User: The target is a globin domain-containing protein from Galdieria: MVRQVLNSEEIQLVQQSWSKVEDRQHLIGEAFYHLLFETYPSLKPLFRSDMEKQKKLLVNMVDKGVKLLSDTDKLEIALYNLGKRHRKYGVKEEHFPYVGETLLKVLKQFLGDELDEKSLNAWEAIYQYWVVFMLDGMK

The starting antibody Fv, numbered sequentially along each chain, is: VH: EVQLLESGGGLVQPGGSLRLSCAASGFTLDGGRTGWVRQAPGKGLEWVSSIISNGRIIYYADSVKGRFTISRDNSKNTLYLQMNSLRAEDTAVYYCAKRDAEDEDTQKEYWGQGTLVTVSS VL: DIQMTQSPSSLSASVGDRVTITCRASQYVDSGLNWYQQKPGKAPKLLIYSASTLQSGVPSRFSGSGSGTDFTLTISSLQPEDFATYYCQQSQVRPRTFGQGTKVEIK

Backbone model:
Amino acid sequence: MVRQVLNSEEIQLVQQSWSKVEDRQHLIGEAFYHLLFETYPSLKPLFRSDMEKQKKLLVNMVDKGVKLLSDTDKLEIALYNLGKRHRKYGVKEEHFPYVGETLLKVLKQFLGDELDEKSLNAWEAIYQYWVVFMLDGMK
Amino acid sequence: EVQLLESGGGLVQPGGSLRLSCAASGFTLDGGRTGWVRQAPGKGLEWVSSIISNGRIIYYADSVKGRFTISRDNSKNTLYLQMNSLRAEDTAVYYCAKRDAEDEDTQKEYWGQGTLVTVSS
Amino acid sequence: DIQMTQSPSSLSASVGDRVTITCRASQYVDSGLNWYQQKPGKAPKLLIYSASTLQSGVPSRFSGSGSGTDFTLTISSLQPEDFATYYCQQSQVRPRTFGQGTKVEIK
């Protein structure tokens, strides 16, 4: 069952770990798409040719999603509107597990032991929460 | 021009039932968050129930779980609260409220005027 | 659930006074805090969200500050229309919970 409620510890763990890679966000974008297409080559044709723009968009969305955890009312509205935009680009619900898995692996690559099991579980819960509100906007 | 209008309140005996309605005009209820807040006489505010993420998330206060049911009829643009097994402590003004989902940086919140539910033997 | 404690529960003030109302959360809520105004017989009205952001149409004499667990609503120069009950509400985690209210009365 998808987790519907965030707690303060999970929010803090995600904010904490993201802050440790804040100055390396551009590298996360690079690593994300490299790993995504290496792991799921069939997804590559679904993306537009302007990969530099796509890398920036991904990182900016993650950064905004993390920073808005400080006010979940704002976050939920932002995710709904992001989902509306993703509907226009043909993004499908079945893609979100691949994106989530790839994001977590990239974060583990950059943080190593600093991304402990509690923090990883918090990121999983946060990502599922993000997806719920994005799917609402995609309808 | 944007309005929420509650109806269906009244006097009911303990153990009874009521169905509250909240009709929206000037906007649609889908998208964002809609729900019910109650206020007992002379007391503060309490979220009773809400529909979030177009029904993917439904919240109930612990005090009403199993007794109250929230629903929304998009064809009538109306939110409902079915209240069963009513107790004296459910006596309150019930407000319908909606948070606008248009822009996260310009948050707007709409409230109805409320409808009184009195549970008394 | 996160308990929200407001102080004071009531106060008397004159037009022109500076009024300060505090709100304390039992757990960390970051910037997820709203302030509402409610006049007798009326629904609550959102004044401030995200701890410090004024809702459109709210006079600049209202301000909010704080983060984490301790928050303040300030009315810099009280006007006749400001006599009301004020509620804080945390919006960081569910259930979203209100403080008990602070009644601001004319002296």

Expert: All structures and binding changes here are computed, not measured.

User: Does VH p.Asn54Phe reduce binding to the target?

Expert: No, predicted binding holds. In CDR-H2, a backbone hydrogen bond to target Asp136 gives way to packing against target Lys139, perhaps an even trade. The starting design remains the incumbent.

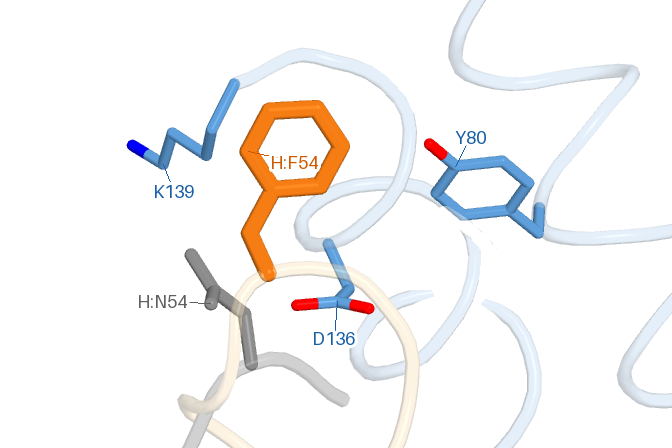
VH p.Asn54Phe, old side chain gray and new orange, with target Tyr80, Asp136 and Lys139 in blue. Throughout, dashed lines are the polar contacts of just the one model drawn; the text counts only contacts that most of the models share.

User: Identify the impact of VH p.Ile57Leu on binding strength.

Expert: Predicted strength increases, and this mutant becomes the incumbent. Both side chains rest against target Gln4, Val132 and Phe133, so leucine's different branching may fit this largely hydrophobic patch better. Elsewhere, VH Asp30 gains a hydrogen bond to target Tyr80, while VH Arg33 loses its salt bridge to target Asp73.

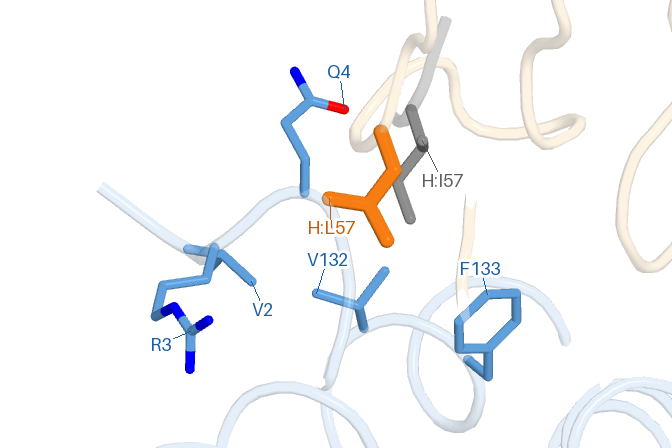
VH p.Ile57Leu with target Gln4, Val132 and Phe133.

User: Is it correct that combining VH p.Arg99Lys, VL p.Gln27Asn and VL p.Ser50Trp outperforms the incumbent?

Expert: No, modelled performance is on par, so the incumbent stays. VH Lys99 touches target Asp73 and Ile77 but lacks arginine's salt bridge to Asp73. VL Trp50 loses serine's hydrogen bond to target Asp71, and VL position 27 only grazes target Ser8 either way. The contacts leave unclear why these losses are tolerated.

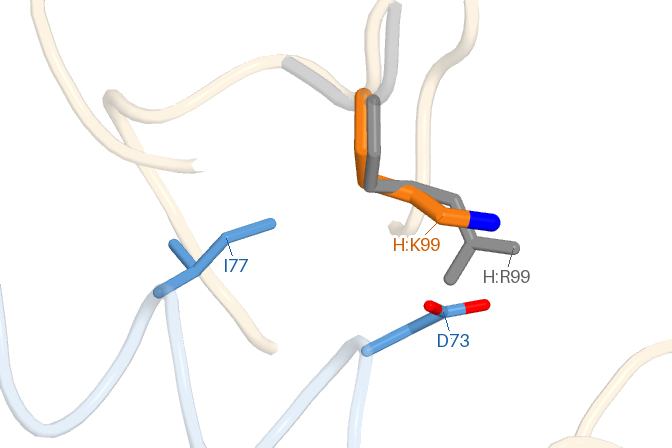
VH p.Arg99Lys with target Asp73 and Ile77.

User: Is the interaction likely to be reinforced by VH p.Arg33Thr, VH p.Arg56Glu and VL p.Tyr28Asp?

Expert: No, it is predicted to be undermined, and the mutant is dropped. VH Thr33 loses the salt bridge to target Glu76. VH Arg56 pairs with target Glu93 and leans on Leu135, whereas glutamate finds no stable partner. VL Asp28 keeps the backbone hydrogen bond to target Ser8 but loses tyrosine's contact with Gln12. A more negative binder may suit this acidic surface poorly, though no single mutation can be blamed.

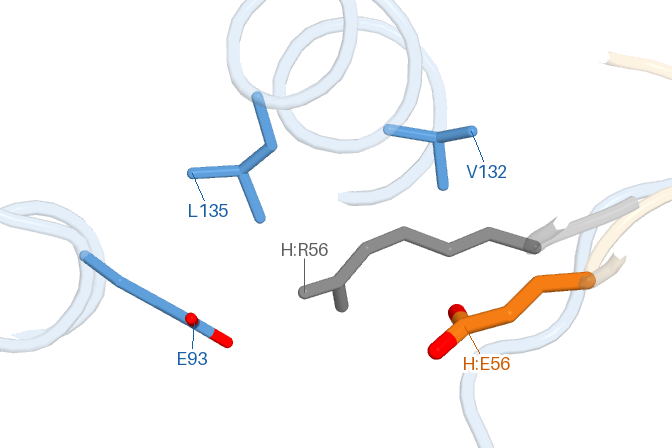
VH p.Arg56Glu with target Glu93, Val132 and Leu135.

User: Would the VL p.Arg94Ser mutant outcompete the incumbent?

Expert: Plausibly not; they are evenly matched in prediction, so arginine stays. Serine gives up salt bridges to target Asp73 and Glu76 and only brushes Val5 and Leu6. Nearby VL Arg96 picks up a bridge to Glu76, which may compensate.

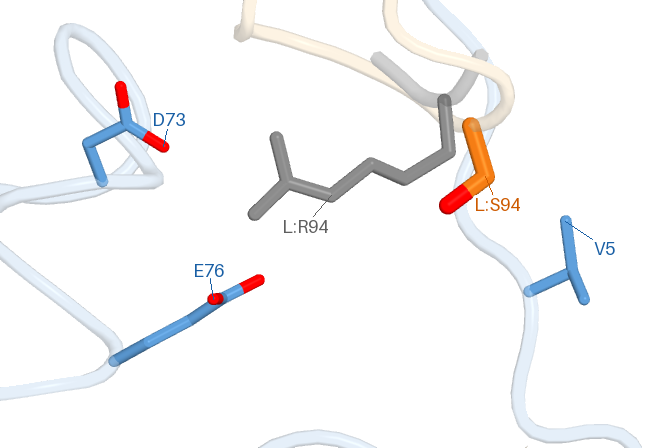
VL p.Arg94Ser with target Val5, Asp73 and Glu76.

User: Does VL p.Ser50Asn reduce binding?

Expert: No, binding is expected to hold. Asparagine merely skims target Ser70 and Asp71, losing serine's hydrogen bond to the latter, so that bond seems dispensable. The incumbent stands.

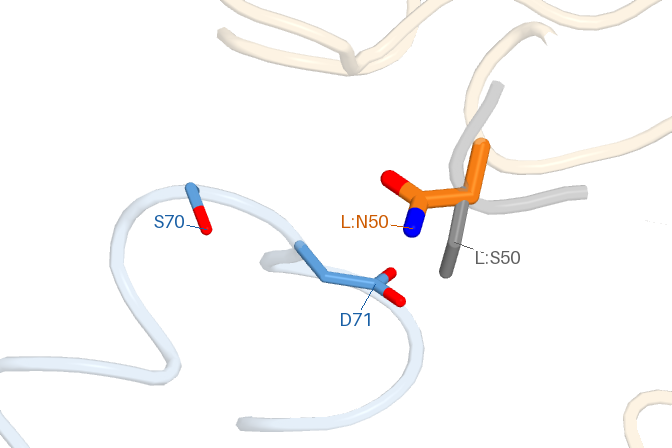
VL p.Ser50Asn with target Ser70 and Asp71.

User: What is the impact of VL p.Ser91Arg on binding strength?

Expert: Computed strength is essentially unaffected, and serine stays. Arginine keeps the backbone hydrogen bond to target Thr72 and trades a hydrogen bond to target Asp73 for a salt bridge to Asp71. CDR-L1 loses contacts with target Gln12 and Gln15, possibly cancelling any benefit.

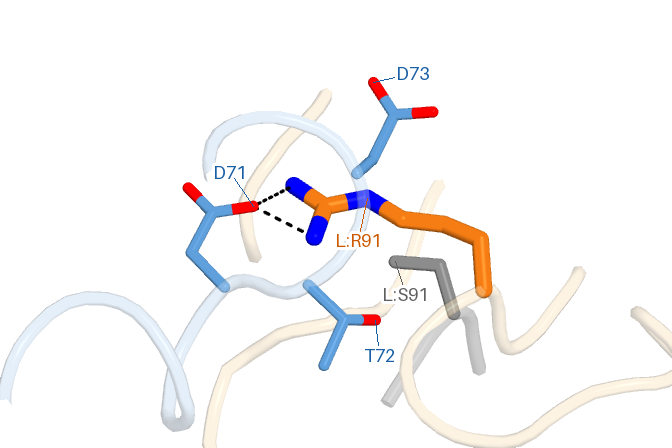
VL p.Ser91Arg with target Asp71, Thr72 and Asp73.

User: Is it correct to say that VH p.Ala101Phe outperforms the incumbent?

Expert: Yes, it is predicted to bind better and is carried forward. Alanine in CDR-H3 lies against target Tyr80; phenylalanine also reaches target Glu76, Ile77 and Phe133, keeping the backbone hydrogen bond to Asn81. The ring probably covers nonpolar surface that a methyl group leaves exposed. VH Arg33 also regains its bridge to target Asp73.

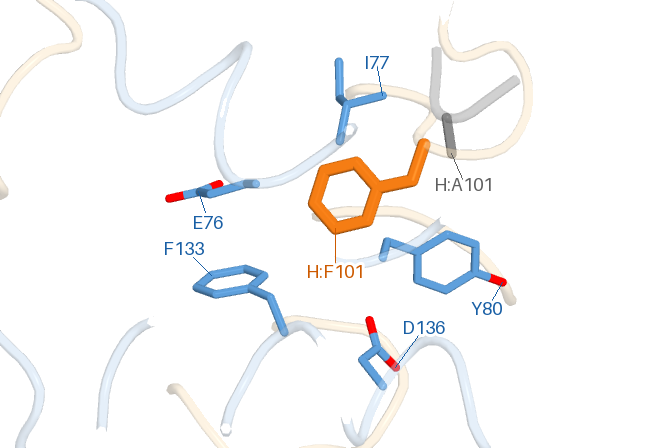
VH p.Ala101Phe with target Glu76, Ile77, Tyr80 and Phe133.

User: Is VL p.Arg94Tyr likely to reinforce the interaction?

Expert: No, the prediction leaves it as is, and the incumbent stays. Tyrosine loses the salt bridge to target Glu76, making only glancing contact with it and Val5. As with serine, this suggests the charge here is optional.

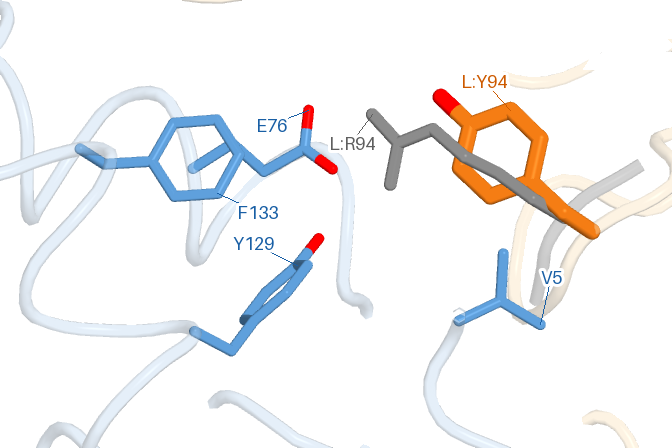
VL p.Arg94Tyr with target Val5, Glu76, Tyr129 and Phe133.

User: Would VL p.Gly32Lys outcompete the incumbent?

Expert: No, it is predicted to lose by a wide margin, so glycine stays. Lysine forms a salt bridge to target Asp71, but glycine's main-chain hydrogen bond with the backbone of target Ser70 disappears and the binder shifts its pose. CDR-L1 probably sits too close to the target to accommodate a long side chain, even one of complementary charge.

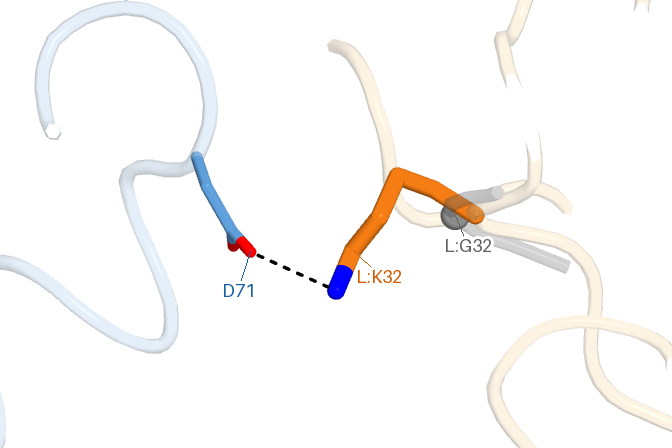
VL p.Gly32Lys with target Asp71, the old binder overlaid on the new pose.

User: Do VH p.Glu102Arg, VL p.Ser31Ile and VL p.Gln92Arg together reduce binding?

Expert: No, they increase predicted binding, and all three join the incumbent. VH Arg102 still lies against target Tyr80, without glutamate's hydrogen bond to it or salt bridge to target Lys84. VL Ile31 keeps the backbone bond with target Ser70 and adds packing there. VL Arg92 retains contacts with target Ile11, Leu69 and Thr72, apart from a bond to the Thr72 backbone. Extra packing or a more positive charge may help, but the contributions cannot be separated.

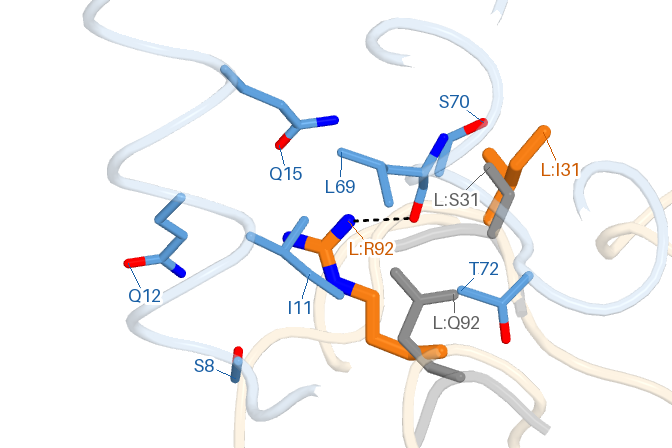
VL p.Gln92Arg and p.Ser31Ile with target Ile11, Leu69, Ser70 and Thr72.

User: Identify the combined impact of VH p.Gly31Ala, VH p.Asn54Tyr and VL p.Ser50Asp.

Expert: Predicted binding strength falls sharply, and the incumbent stays. VH Ala31 makes fuller contact with target Tyr80. VH Tyr54 still touches target Asp136 and Lys139 but loses hydrogen bonds to Val132 and Asp136. VL Asp50 bridges to target Lys74, yet puts a negative charge beside target Asp71, serine's former partner. Repulsion is plausible, since uncharged replacements there are tolerated in earlier mutants, but this mutation is not isolated.

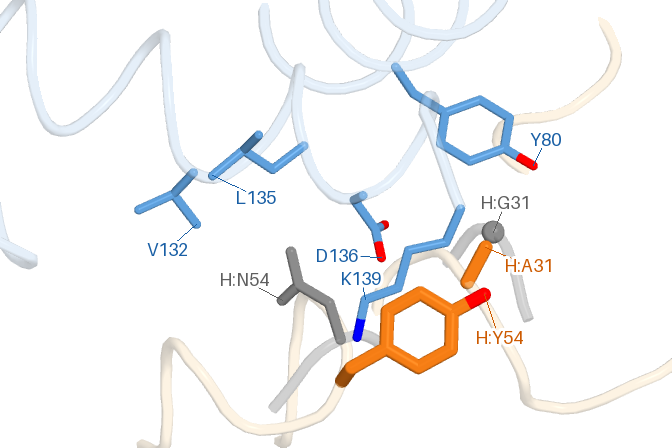
VH p.Asn54Tyr and p.Gly31Ala with target Tyr80, Val132, Asp136 and Lys139.

User: Is it correct that a mutant with VH p.Gly31Arg, VL p.Asp30Tyr and VL p.Gly32Tyr outperforms the incumbent?

Expert: No, it is predicted to underperform badly and is discarded. In the incumbent, VH Gly31 grazes target Tyr80 and Asp136, while VL Asp30 and Gly32 engage target Ser70. The mutant cannot be placed reliably, so its contacts are unknown. Crowding at VL position 32 would fit the lysine result, though the other mutations may contribute.

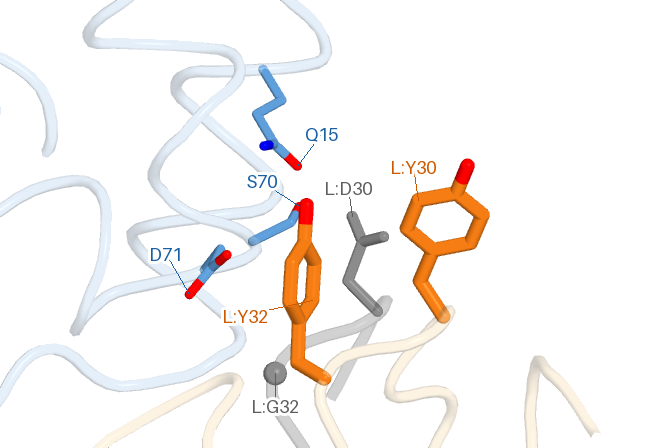
VL p.Gly32Tyr and p.Asp30Tyr with target Gln15, Ser70 and Asp71.

User: Is the interaction likely to be reinforced by VH p.Arg33Asn?

Expert: No, it is expected to stay much the same, and arginine is kept. Asparagine loses the salt bridges to target Asp73 and Glu76 and makes no lasting contact. Other binder arginines pair with those acids, which may cushion the loss.

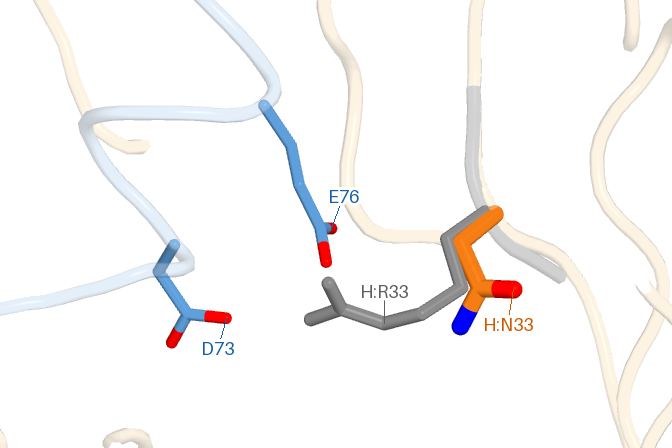
VH p.Arg33Asn with target Asp73 and Glu76.

User: Which design is best overall, and what does this target want?

Expert: The best carries VH p.Ile57Leu, p.Ala101Phe and p.Glu102Arg, with VL p.Ser31Ile and p.Gln92Arg. It has a confidently modelled interface and is predicted to bind far better than the start: VH: EVQLLESGGGLVQPGGSLRLSCAASGFTLDGGRTGWVRQAPGKGLEWVSSIISNGRLIYYADSVKGRFTISRDNSKNTLYLQMNSLRAEDTAVYYCAKRDFRDEDTQKEYWGQGTLVTVSS VL: DIQMTQSPSSLSASVGDRVTITCRASQYVDIGLNWYQQKPGKAPKLLIYSASTLQSGVPSRFSGSGSGTDFTLTISSLQPEDFATYYCQQSRVRPRTFGQGTKVEIK

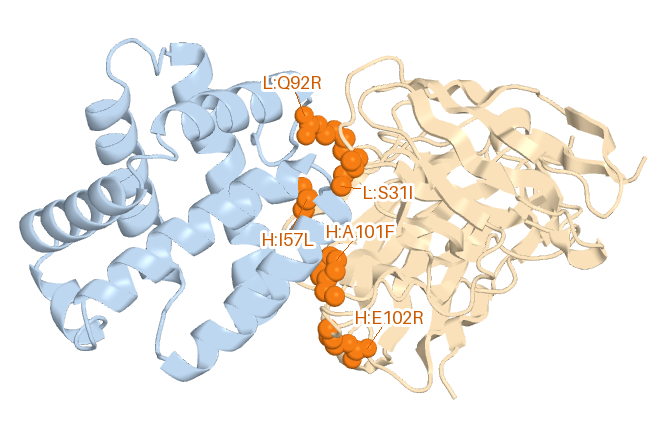
The final complex, target pale blue and binder pale orange, with mutated side chains as orange spheres.

The predictions favor hydrophobic side chains around target Phe133: leucine at VH 57, and phenylalanine at VH 101, which also covers target Ile77 and Tyr80. They favor glycine at VL 32, where the backbone meets target Ser70, while VL 91 and 92 bond through their backbones to target Thr72. VH Arg102, VL Ile31 and VL Arg92 are supported only as a set.

Binder arginines surround target Asp73 and Glu76, though VH Arg33 and VL Arg94 each appear replaceable. The predictions argue against bulk at VL 32 and, less certainly because those mutations come in groups, against acids at VL 50 and VH 56, which face target Asp71 and Glu93.